The binder covered a mostly helical surface of a bacterial transposase putative helix-turn-helix domain-containing protein. Exposed aromatic and aliphatic side chains formed the middle of this surface, with charged residues on either side and a loop at one end. The binder was a nanobody (VHH), numbered here sequentially along its chain rather than by an antibody convention. None of the designs was made or assayed, and all structures and effects on binding were computed.

Target sequence: MTKIRKAYRFQLKTNEEIESRLVRICGSARFVWNKCLAMNLDRLEKKQPIIWYNELAFWLTLWKRSVEYGFLKECPSQVLQQKLMDLDRAFRDGFDRNQPL

Starting nanobody: DVQLVESGGGLVQPGGSLRLSCAYSGSTSGIALVDWYRQAPGKERELVAGIIFIGEGEADSTNYADSVKGRFTISRDSAKNTVYLQMNSLKPEDTAVYYCNAFSRLNGIEYDYWGQGTQVTVSS

Here is the predicted structure of the unmutated complex.
Amino acid sequence: MTKIRKAYRFQLKTNEEIESRLVRICGSARFVWNKCLAMNLDRLEKKQPIIWYNELAFWLTLWKRSVEYGFLKECPSQVLQQKLMDLDRAFRDGFDRNQPL
Amino acid sequence: DVQLVESGGGLVQPGGSLRLSCAYSGSTSGIALVDWYRQAPGKERELVAGIIFIGEGEADSTNYADSVKGRFTISRDSAKNTVYLQMNSLKPEDTAVYYCNAFSRLNGIEYDYWGQGTQVTVSS
């Protein structure tokens, strides 16, 4: 008798409000990633030191306190902090294996 | 320790202008951000404008609430340890106590400092 594979298929019950919140969280995470990436790529081009996690986290704090980027307060802090850690790891991996980006 | 002193408030007619000053003193080398907030009677304090202190050779980064964009300008004079808020085309809705806030980081510790506030009244 062939083993039956059970695949759990979650059909999330979402409403318009929940889906809208998820889109904003994902957008905020991508925004932070792209902004920090652009900062560090510009610093590489100018032969300036890379900004690592501790300083990126401080920049995130400053942005959250601004009117322009205050929308970042609506995103869970852990999500944004994880993006900064991921970016930091990506730059460290790039230096360890290859020349700077 | 940082001290903030706001000045420049007063009574002005609609369409008029005022310039607020926020003089900061004390252990100021850690200041990274200065904001202007305002609080109208019966309302919550709201962020109006901010200036992030960028290092030597770079322009400071400024930002504004939508309700004041194009009318208010935040700037700083590092030599005078002062941040300004130039307020043009004032409206009765701008009536509030305006507070300066300085956000500082020293030795990995973050601090908030507040001034006592200065009253702005826009009335015909």
């Amino acid at each position: 008798m062939t083993k039956i594979r059970k695949a759990y298929r979650f059909q999330l019950k979402t409403n318009e409000e929940i889906e809208s919140r998820l889109v904003r969280i994902c957008g905020s995470a991508r925004f932070v990633w792209n902004k920090c990436l652009a900062m560090n790529l510009d610093r590489l081009e100018k032969k300036q030191p890379i900004i690592w996690y501790n300083e990126l986290a401080f920049w995130l704090t400053l942005w959250k306190r601004s009117v322009e980027y205050g929308f970042l307060k609506e995103c869970p802090s852990q999500v944004l902090q994880q993006k900064l850690m991921d970016l930091d790891r990506a730059f460290r991996d790039g230096f360890d294996r290859n020349q700077p980006l | 320790d940082v001290q903030l002193v706001e000045s420049g408030g007063g009574l002005v007619q609609p369409g008029g202008s005022l310039r607020l000053s926020c003089a900061y003193s004390g252990s100021t080398s850690g200041i990274a951000l200065v904001d202007w907030y305002r609080q109208a009677p019966g309302k919550e304090r709201e962020l109006v404008a901010g200036i992030i202190f960028i290092g030597e050779g770079e322009a400071d980064s400024t930002n504004y609430a939508d309700s004041v964009k194009g009318r208010f300008t935040i700037s700083r004079d590092s030599a005078k340890n002062t941040v300004y808020l130039q307020m043009n085309s004032l409206k009765p809705e701008d009536t509030a106590v305006y507070y300066c806030n300085a956000f500082s980081r020293l030795n990995g510790i973050e601090y908030d400092y507040w001034g006592q506030g200065t009253q702005v009244t826009v009335s015909s």

In the starting complex, binder residues Ala32, Leu33, Ile52, Ile54, Phe103 and Glu110 lay over the patch formed by target Phe58, Trp59 and Leu62. On one side, binder Arg105 paired with target Glu55, and on the other, binder Asn101 and Asp112 engaged target Arg65. The nanobody's framework residues Leu47 and Asn63 met the target loop at Ser66 and Val67.

The first mutant, Arg105Tyr in CDR3, was far less likely to bind than the starting design, by the model. The arginine had formed a salt bridge with target Glu55 and rested against Phe58, whereas the tyrosine mutant could not be placed reliably on the target. An aromatic ring offers packing surface but no positive charge, so the lost ion pair was a plausible cause.

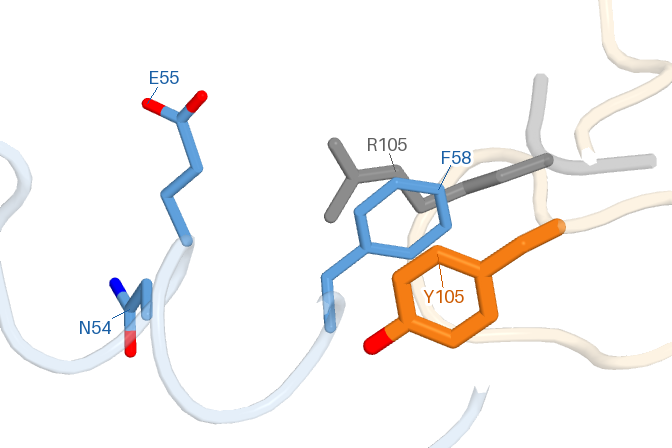
Arg105Tyr, with the old side chain in gray, the new one in orange, and target Asn54, Glu55 and Phe58 in blue. Only one of the repeated predictions is pictured each time, with dashes for its possible hydrogen bonds; the description keeps to bonds found in a majority of the models.

Ala32Arg, in CDR1, left predicted binding about the same and was not retained. The arginine kept the alanine's contacts with target Phe58 and Leu62 and added a salt bridge to Glu55. The cost of desolvating and ordering a long side chain may have cancelled the benefit of that new pair.

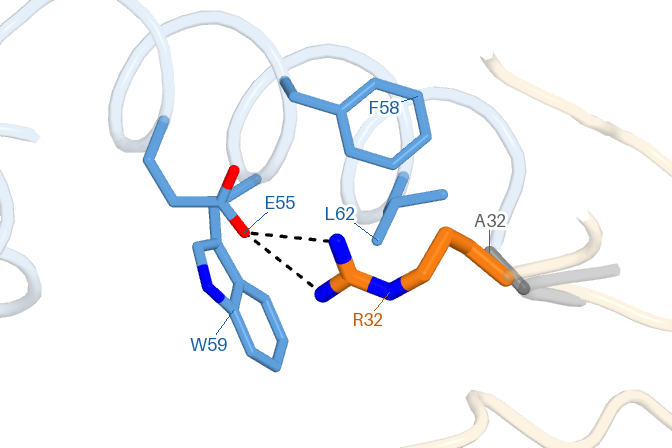
Ala32Arg beside target Glu55, Phe58, Trp59 and Leu62.

Phe103Tyr, in CDR3, was computed to be unfavorable. The phenylalanine had touched target Phe58, Thr61, Leu62 and Arg65, and the tyrosine kept all of these except Phe58. The added hydroxyl probably suited this largely nonpolar site poorly and shifted the ring.

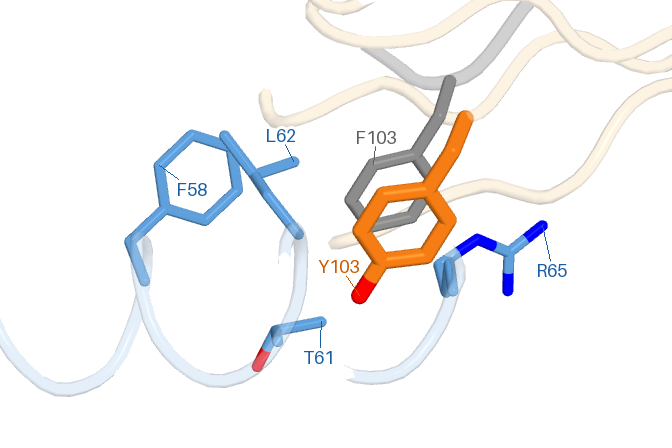
Phe103Tyr among target Phe58, Thr61, Leu62 and Arg65.

With Arg105Ser, predicted binding was much weaker, and the starting design remained the best so far. No dependable binding arrangement emerged. Being short and neutral, serine presumably could replace neither the arginine's salt bridge to target Glu55 nor its packing against Phe58.

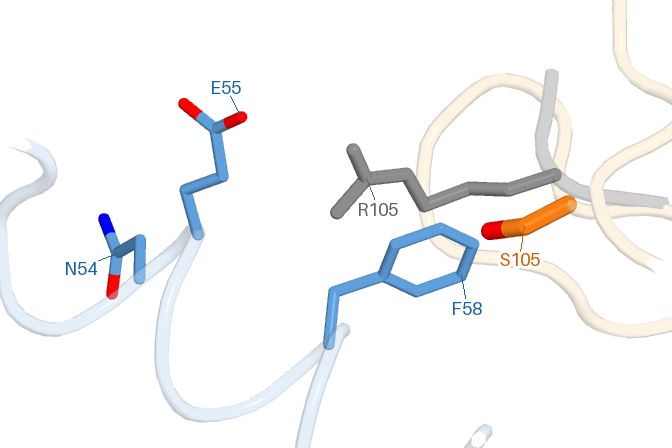
Arg105Ser with target Asn54, Glu55 and Phe58.

The double mutant combining Ile54Gly in CDR2 with Tyr111Ser in CDR3 was expected to enhance affinity and became the best design so far. Binder Ile54 had leaned on target Trp59, while the glycine made no persistent contact. Binder position 111 had no stable partner on the target before or after. The contacts therefore did not explain the gain, and neither mutation could be credited alone.

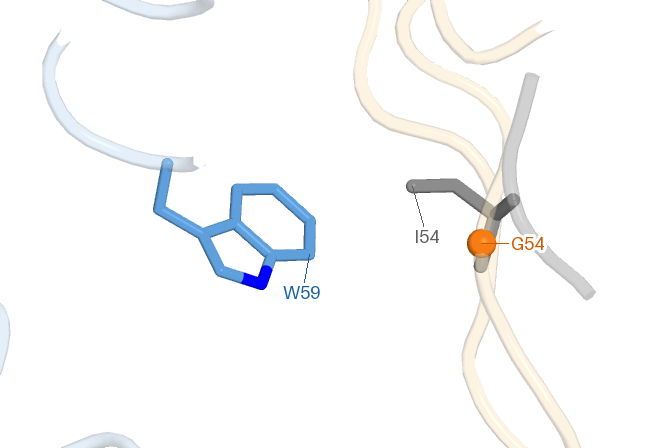
Ile54Gly next to target Trp59.

On this new background, Asp35Tyr in CDR1 was computed to be strongly unfavorable. The aspartate had only grazed target Arg65, yet the mutant had no well-defined position on the target. A small acidic residue may have mattered here by complementing the nearby arginine or by supporting the nanobody's own loops.

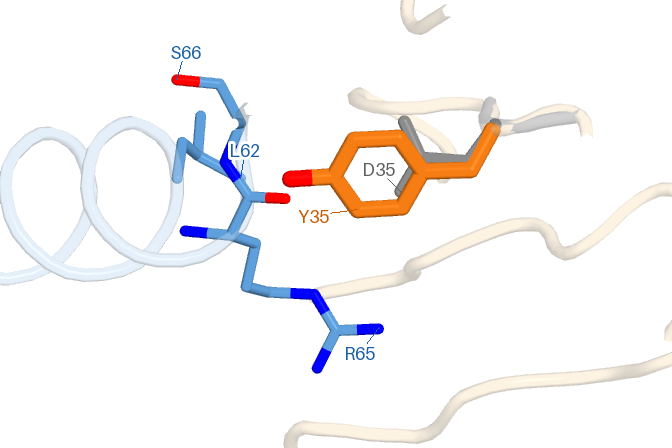
Asp35Tyr superimposed on the earlier design's pose, with target Leu62, Arg65 and Ser66.

Ile52Leu, in CDR2, was expected to reduce affinity greatly. Leucine contacted target Trp59 and Leu62 just as isoleucine had, and binder Arg105 even gained a hydrogen bond to the backbone of target Asn54. These contacts did not account for the loss, although the β-branched shape of isoleucine may have fitted the site or supported CDR2 better.

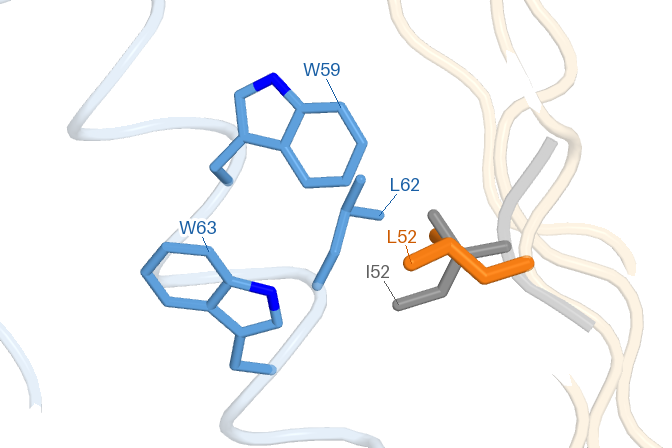
Ile52Leu against target Trp59, Leu62 and Trp63.

Arg105Tyr, now made in the design carrying Gly54 and Ser111, gave weaker predicted binding than that design. The nanobody adopted a different pose, in which the tyrosine lay against target Leu22, Val23 and Cys26, away from the arginine's partners Glu55 and Phe58. The new hydrophobic contacts thus came at the expense of the original arrangement.

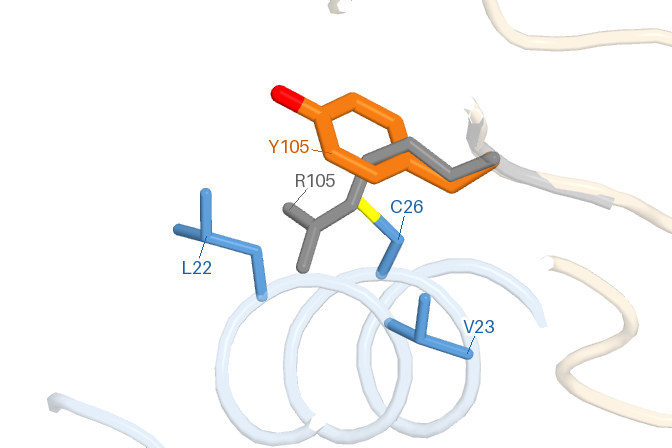
Arg105Tyr with target Leu22, Val23 and Cys26, the old binder superimposed on the new pose.

Arg105Trp made the nanobody much less likely to bind, by the model, and left its placement uncertain. Tryptophan, like tyrosine and serine, could not supply a salt bridge to target Glu55. Together these substitutions suggested that the position needed the charge and reach of arginine, and that aromatic bulk near target Phe58 was no substitute.

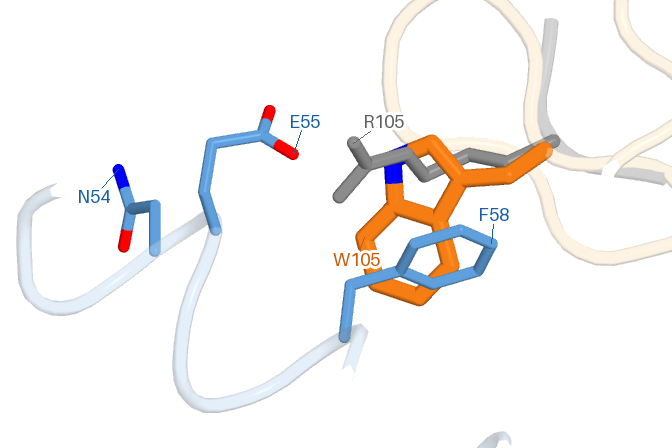
Arg105Trp overlaid on the earlier design's pose, with target Asn54, Glu55 and Phe58.

Predicted binding was far weaker for Leu33Tyr in CDR1. The leucine had sat against target Leu62 and Arg65, and no credible complex was obtained with tyrosine. A longer, rigid ring with a polar tip may have been a poor match for a space suited to a medium-sized aliphatic side chain.

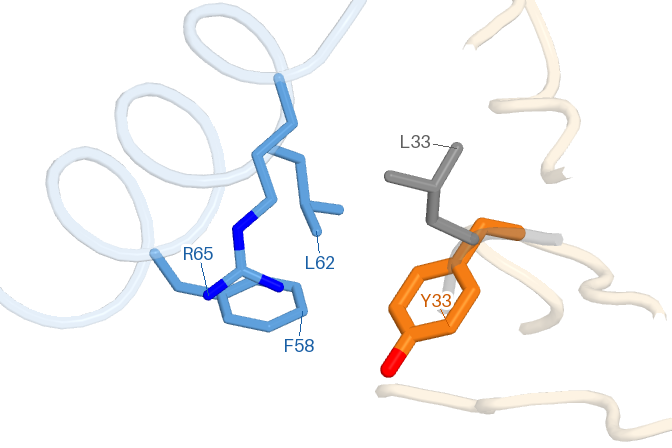
Leu33Tyr near target Phe58, Leu62 and Arg65.

Gly55Val, in CDR2, was computed to be roughly neutral and was not carried forward. Neither residue made a lasting contact with the target, so the added hydrophobic surface apparently had nothing to bury itself against.

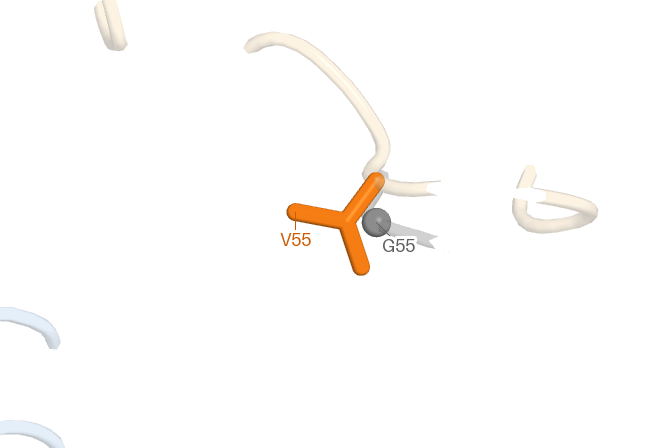
Gly55Val, with no target residue close enough to be drawn.

Asp112Asn, in CDR3, was expected to reduce affinity. The aspartate's salt bridge to target Arg65 became a hydrogen bond from the neutral amide. Because the two side chains are nearly the same size, the comparison pointed to the negative charge as the useful feature.

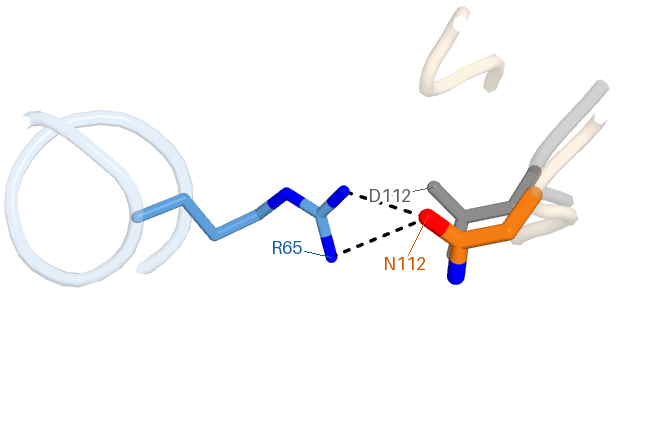
Asp112Asn facing target Arg65.

The combination of Glu56Leu in CDR2 and Glu110Trp in CDR3 was computed to be highly unfavorable. Binder Glu56 had only brushed target Gln48, and binder Glu110 had rested on target Phe58. With both acids replaced by hydrophobic residues, the nanobody had no reliable bound orientation, and the loss could not be assigned to either mutation.

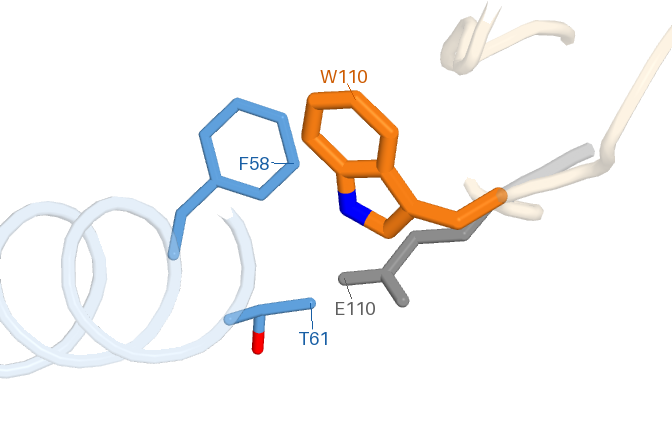
Glu110Trp placed on the earlier design's pose, with target Phe58 and Thr61.

Gly57Glu, in CDR2, was more likely to bind, by the model, and became the best design so far. The glycine had made only glancing contact with target Lys46 and Gln48, whereas the glutamate packed against Arg43 and Gln48. Its neighbor in the binder, Glu58, also gained contacts with target Met39 and Trp59. A side chain at this position seemed to help the loop settle onto the target and widen the interface.

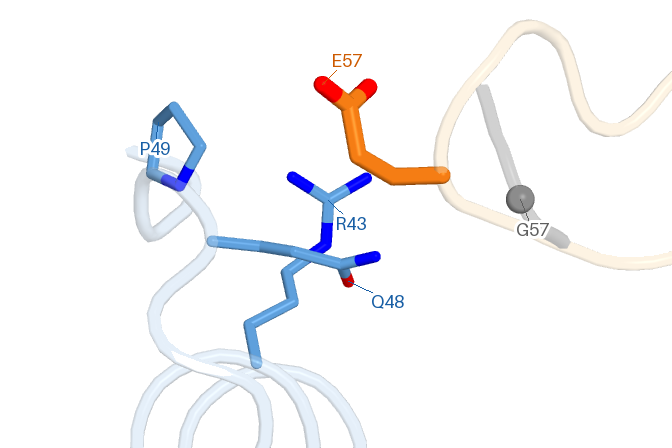
Gly57Glu alongside target Arg43, Gln48 and Pro49.

Leu33Ser weakened predicted binding relative to the Glu57 design. In that design the leucine lay against target Arg65, while the serine had only marginal contact with target Leu62. Binder Glu58 also lost its contacts with target Met39 and Trp59. The small polar residue probably left the site underfilled, with effects extending to CDR2.

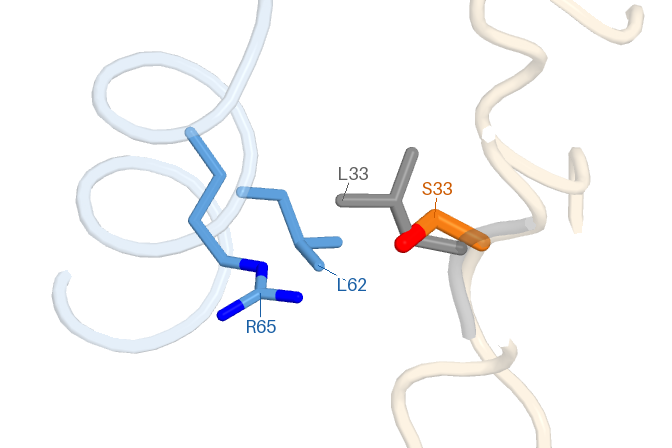
Leu33Ser with target Leu62 and Arg65.

Glu57Phe gave stronger predicted binding and was adopted as the best design so far. Phenylalanine preserved the glutamate's contacts with target Arg43 and Gln48 and also reached Pro49. Aromatic rings pack well against proline and arginine, which suggested that this position benefited more from contact surface than from negative charge.

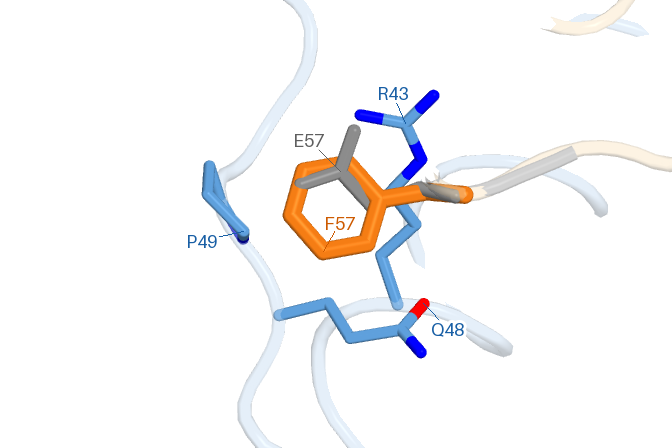
Glu57Phe against target Arg43, Gln48 and Pro49.

Asp35Thr was expected to reduce affinity sharply. The aspartate again had only a faint contact with target Arg65, and the mutant could not be positioned with confidence. Since both compact threonine and bulky tyrosine fared badly, crowding alone was an unlikely explanation, and an electrostatic or structural role for the carboxylate seemed more plausible.

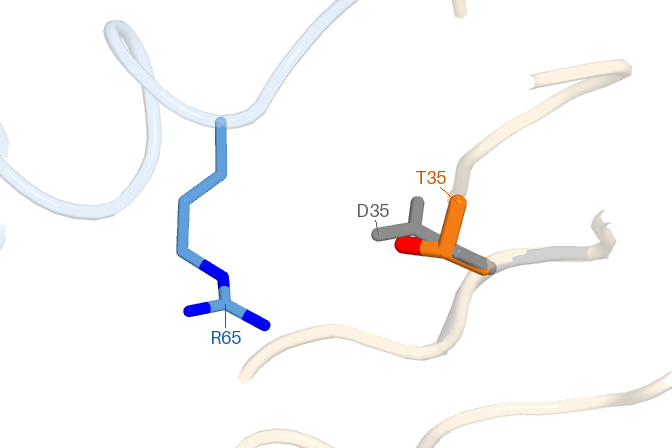
Asp35Thr superimposed on the earlier design's pose, with target Arg65.

Ala32Ile was far less likely to bind, by the model. The alanine had nestled against target Phe58 and Leu62, but the isoleucine mutant yielded no convincing complex. Arginine had been tolerated here, so the difficulty was probably branching next to the backbone rather than overall size.

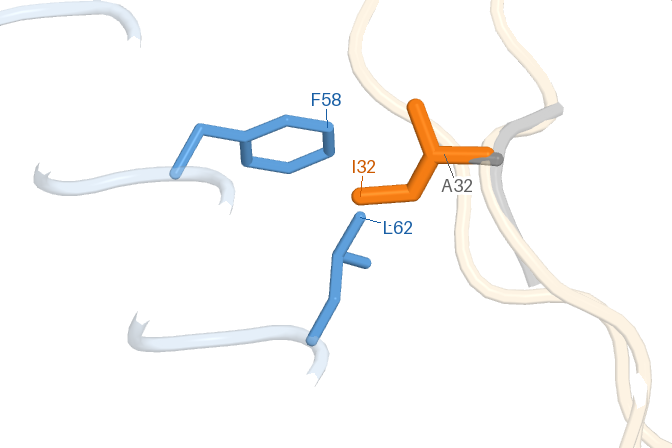
Ala32Ile overlaid on the earlier design's pose, with target Phe58 and Leu62.

The best design overall carried Ile54Gly, Gly57Phe (reached by way of glutamate) and Tyr111Ser. Its predicted binding was much stronger than that of the starting nanobody, and its interface was modelled with confidence.

Final nanobody: DVQLVESGGGLVQPGGSLRLSCAYSGSTSGIALVDWYRQAPGKERELVAGIIFGGEFEADSTNYADSVKGRFTISRDSAKNTVYLQMNSLKPEDTAVYYCNAFSRLNGIESDYWGQGTQVTVSS

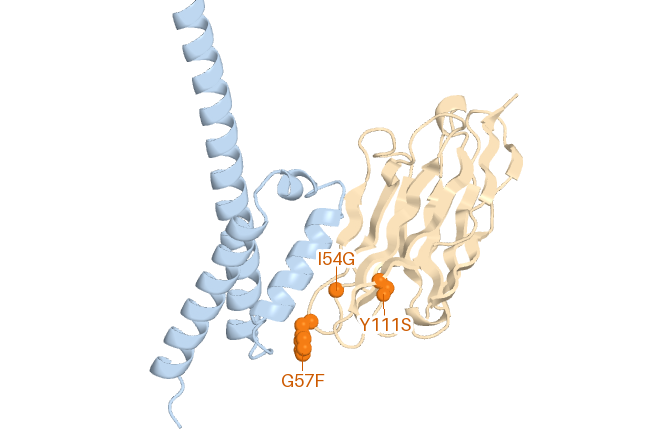
The final complex, with the target in pale blue, the binder in pale orange and the side chains that differ from the start as orange spheres.

Overall, the predictions favored a binder that covered target Phe58, Trp59 and Leu62 and the adjacent Arg65 with closely fitting nonpolar side chains. On the binder, this meant alanine at 32 (unbranched arginine was also tolerated), leucine at 33, isoleucine at 52 and phenylalanine at 103. They favored complementary charges on both flanks, with binder Arg105 opposite target Glu55, and binder Asp112 paired with target Arg65 and binder Asp35 close by. At the edge of the site, they favored an aromatic ring at binder position 57 against target Arg43, Gln48 and Pro49. Beside it in the final model, binder Glu58 packed against target Met39 and Trp59 and formed a salt bridge with Arg43. That residue, like binder Leu47, Asn63, Asn101 and Glu110, contributed contacts but was never mutated alone.

The predictions disfavored removing the charges at binder positions 35, 105 and 112, placing a β-branched isoleucine at 32, and replacing Glu56 and Glu110 together with hydrophobic residues. They also disfavored reshaping the nonpolar side chains at 33, 52 and 103, where even a shifted methyl group or an added hydroxyl could weaken predicted binding.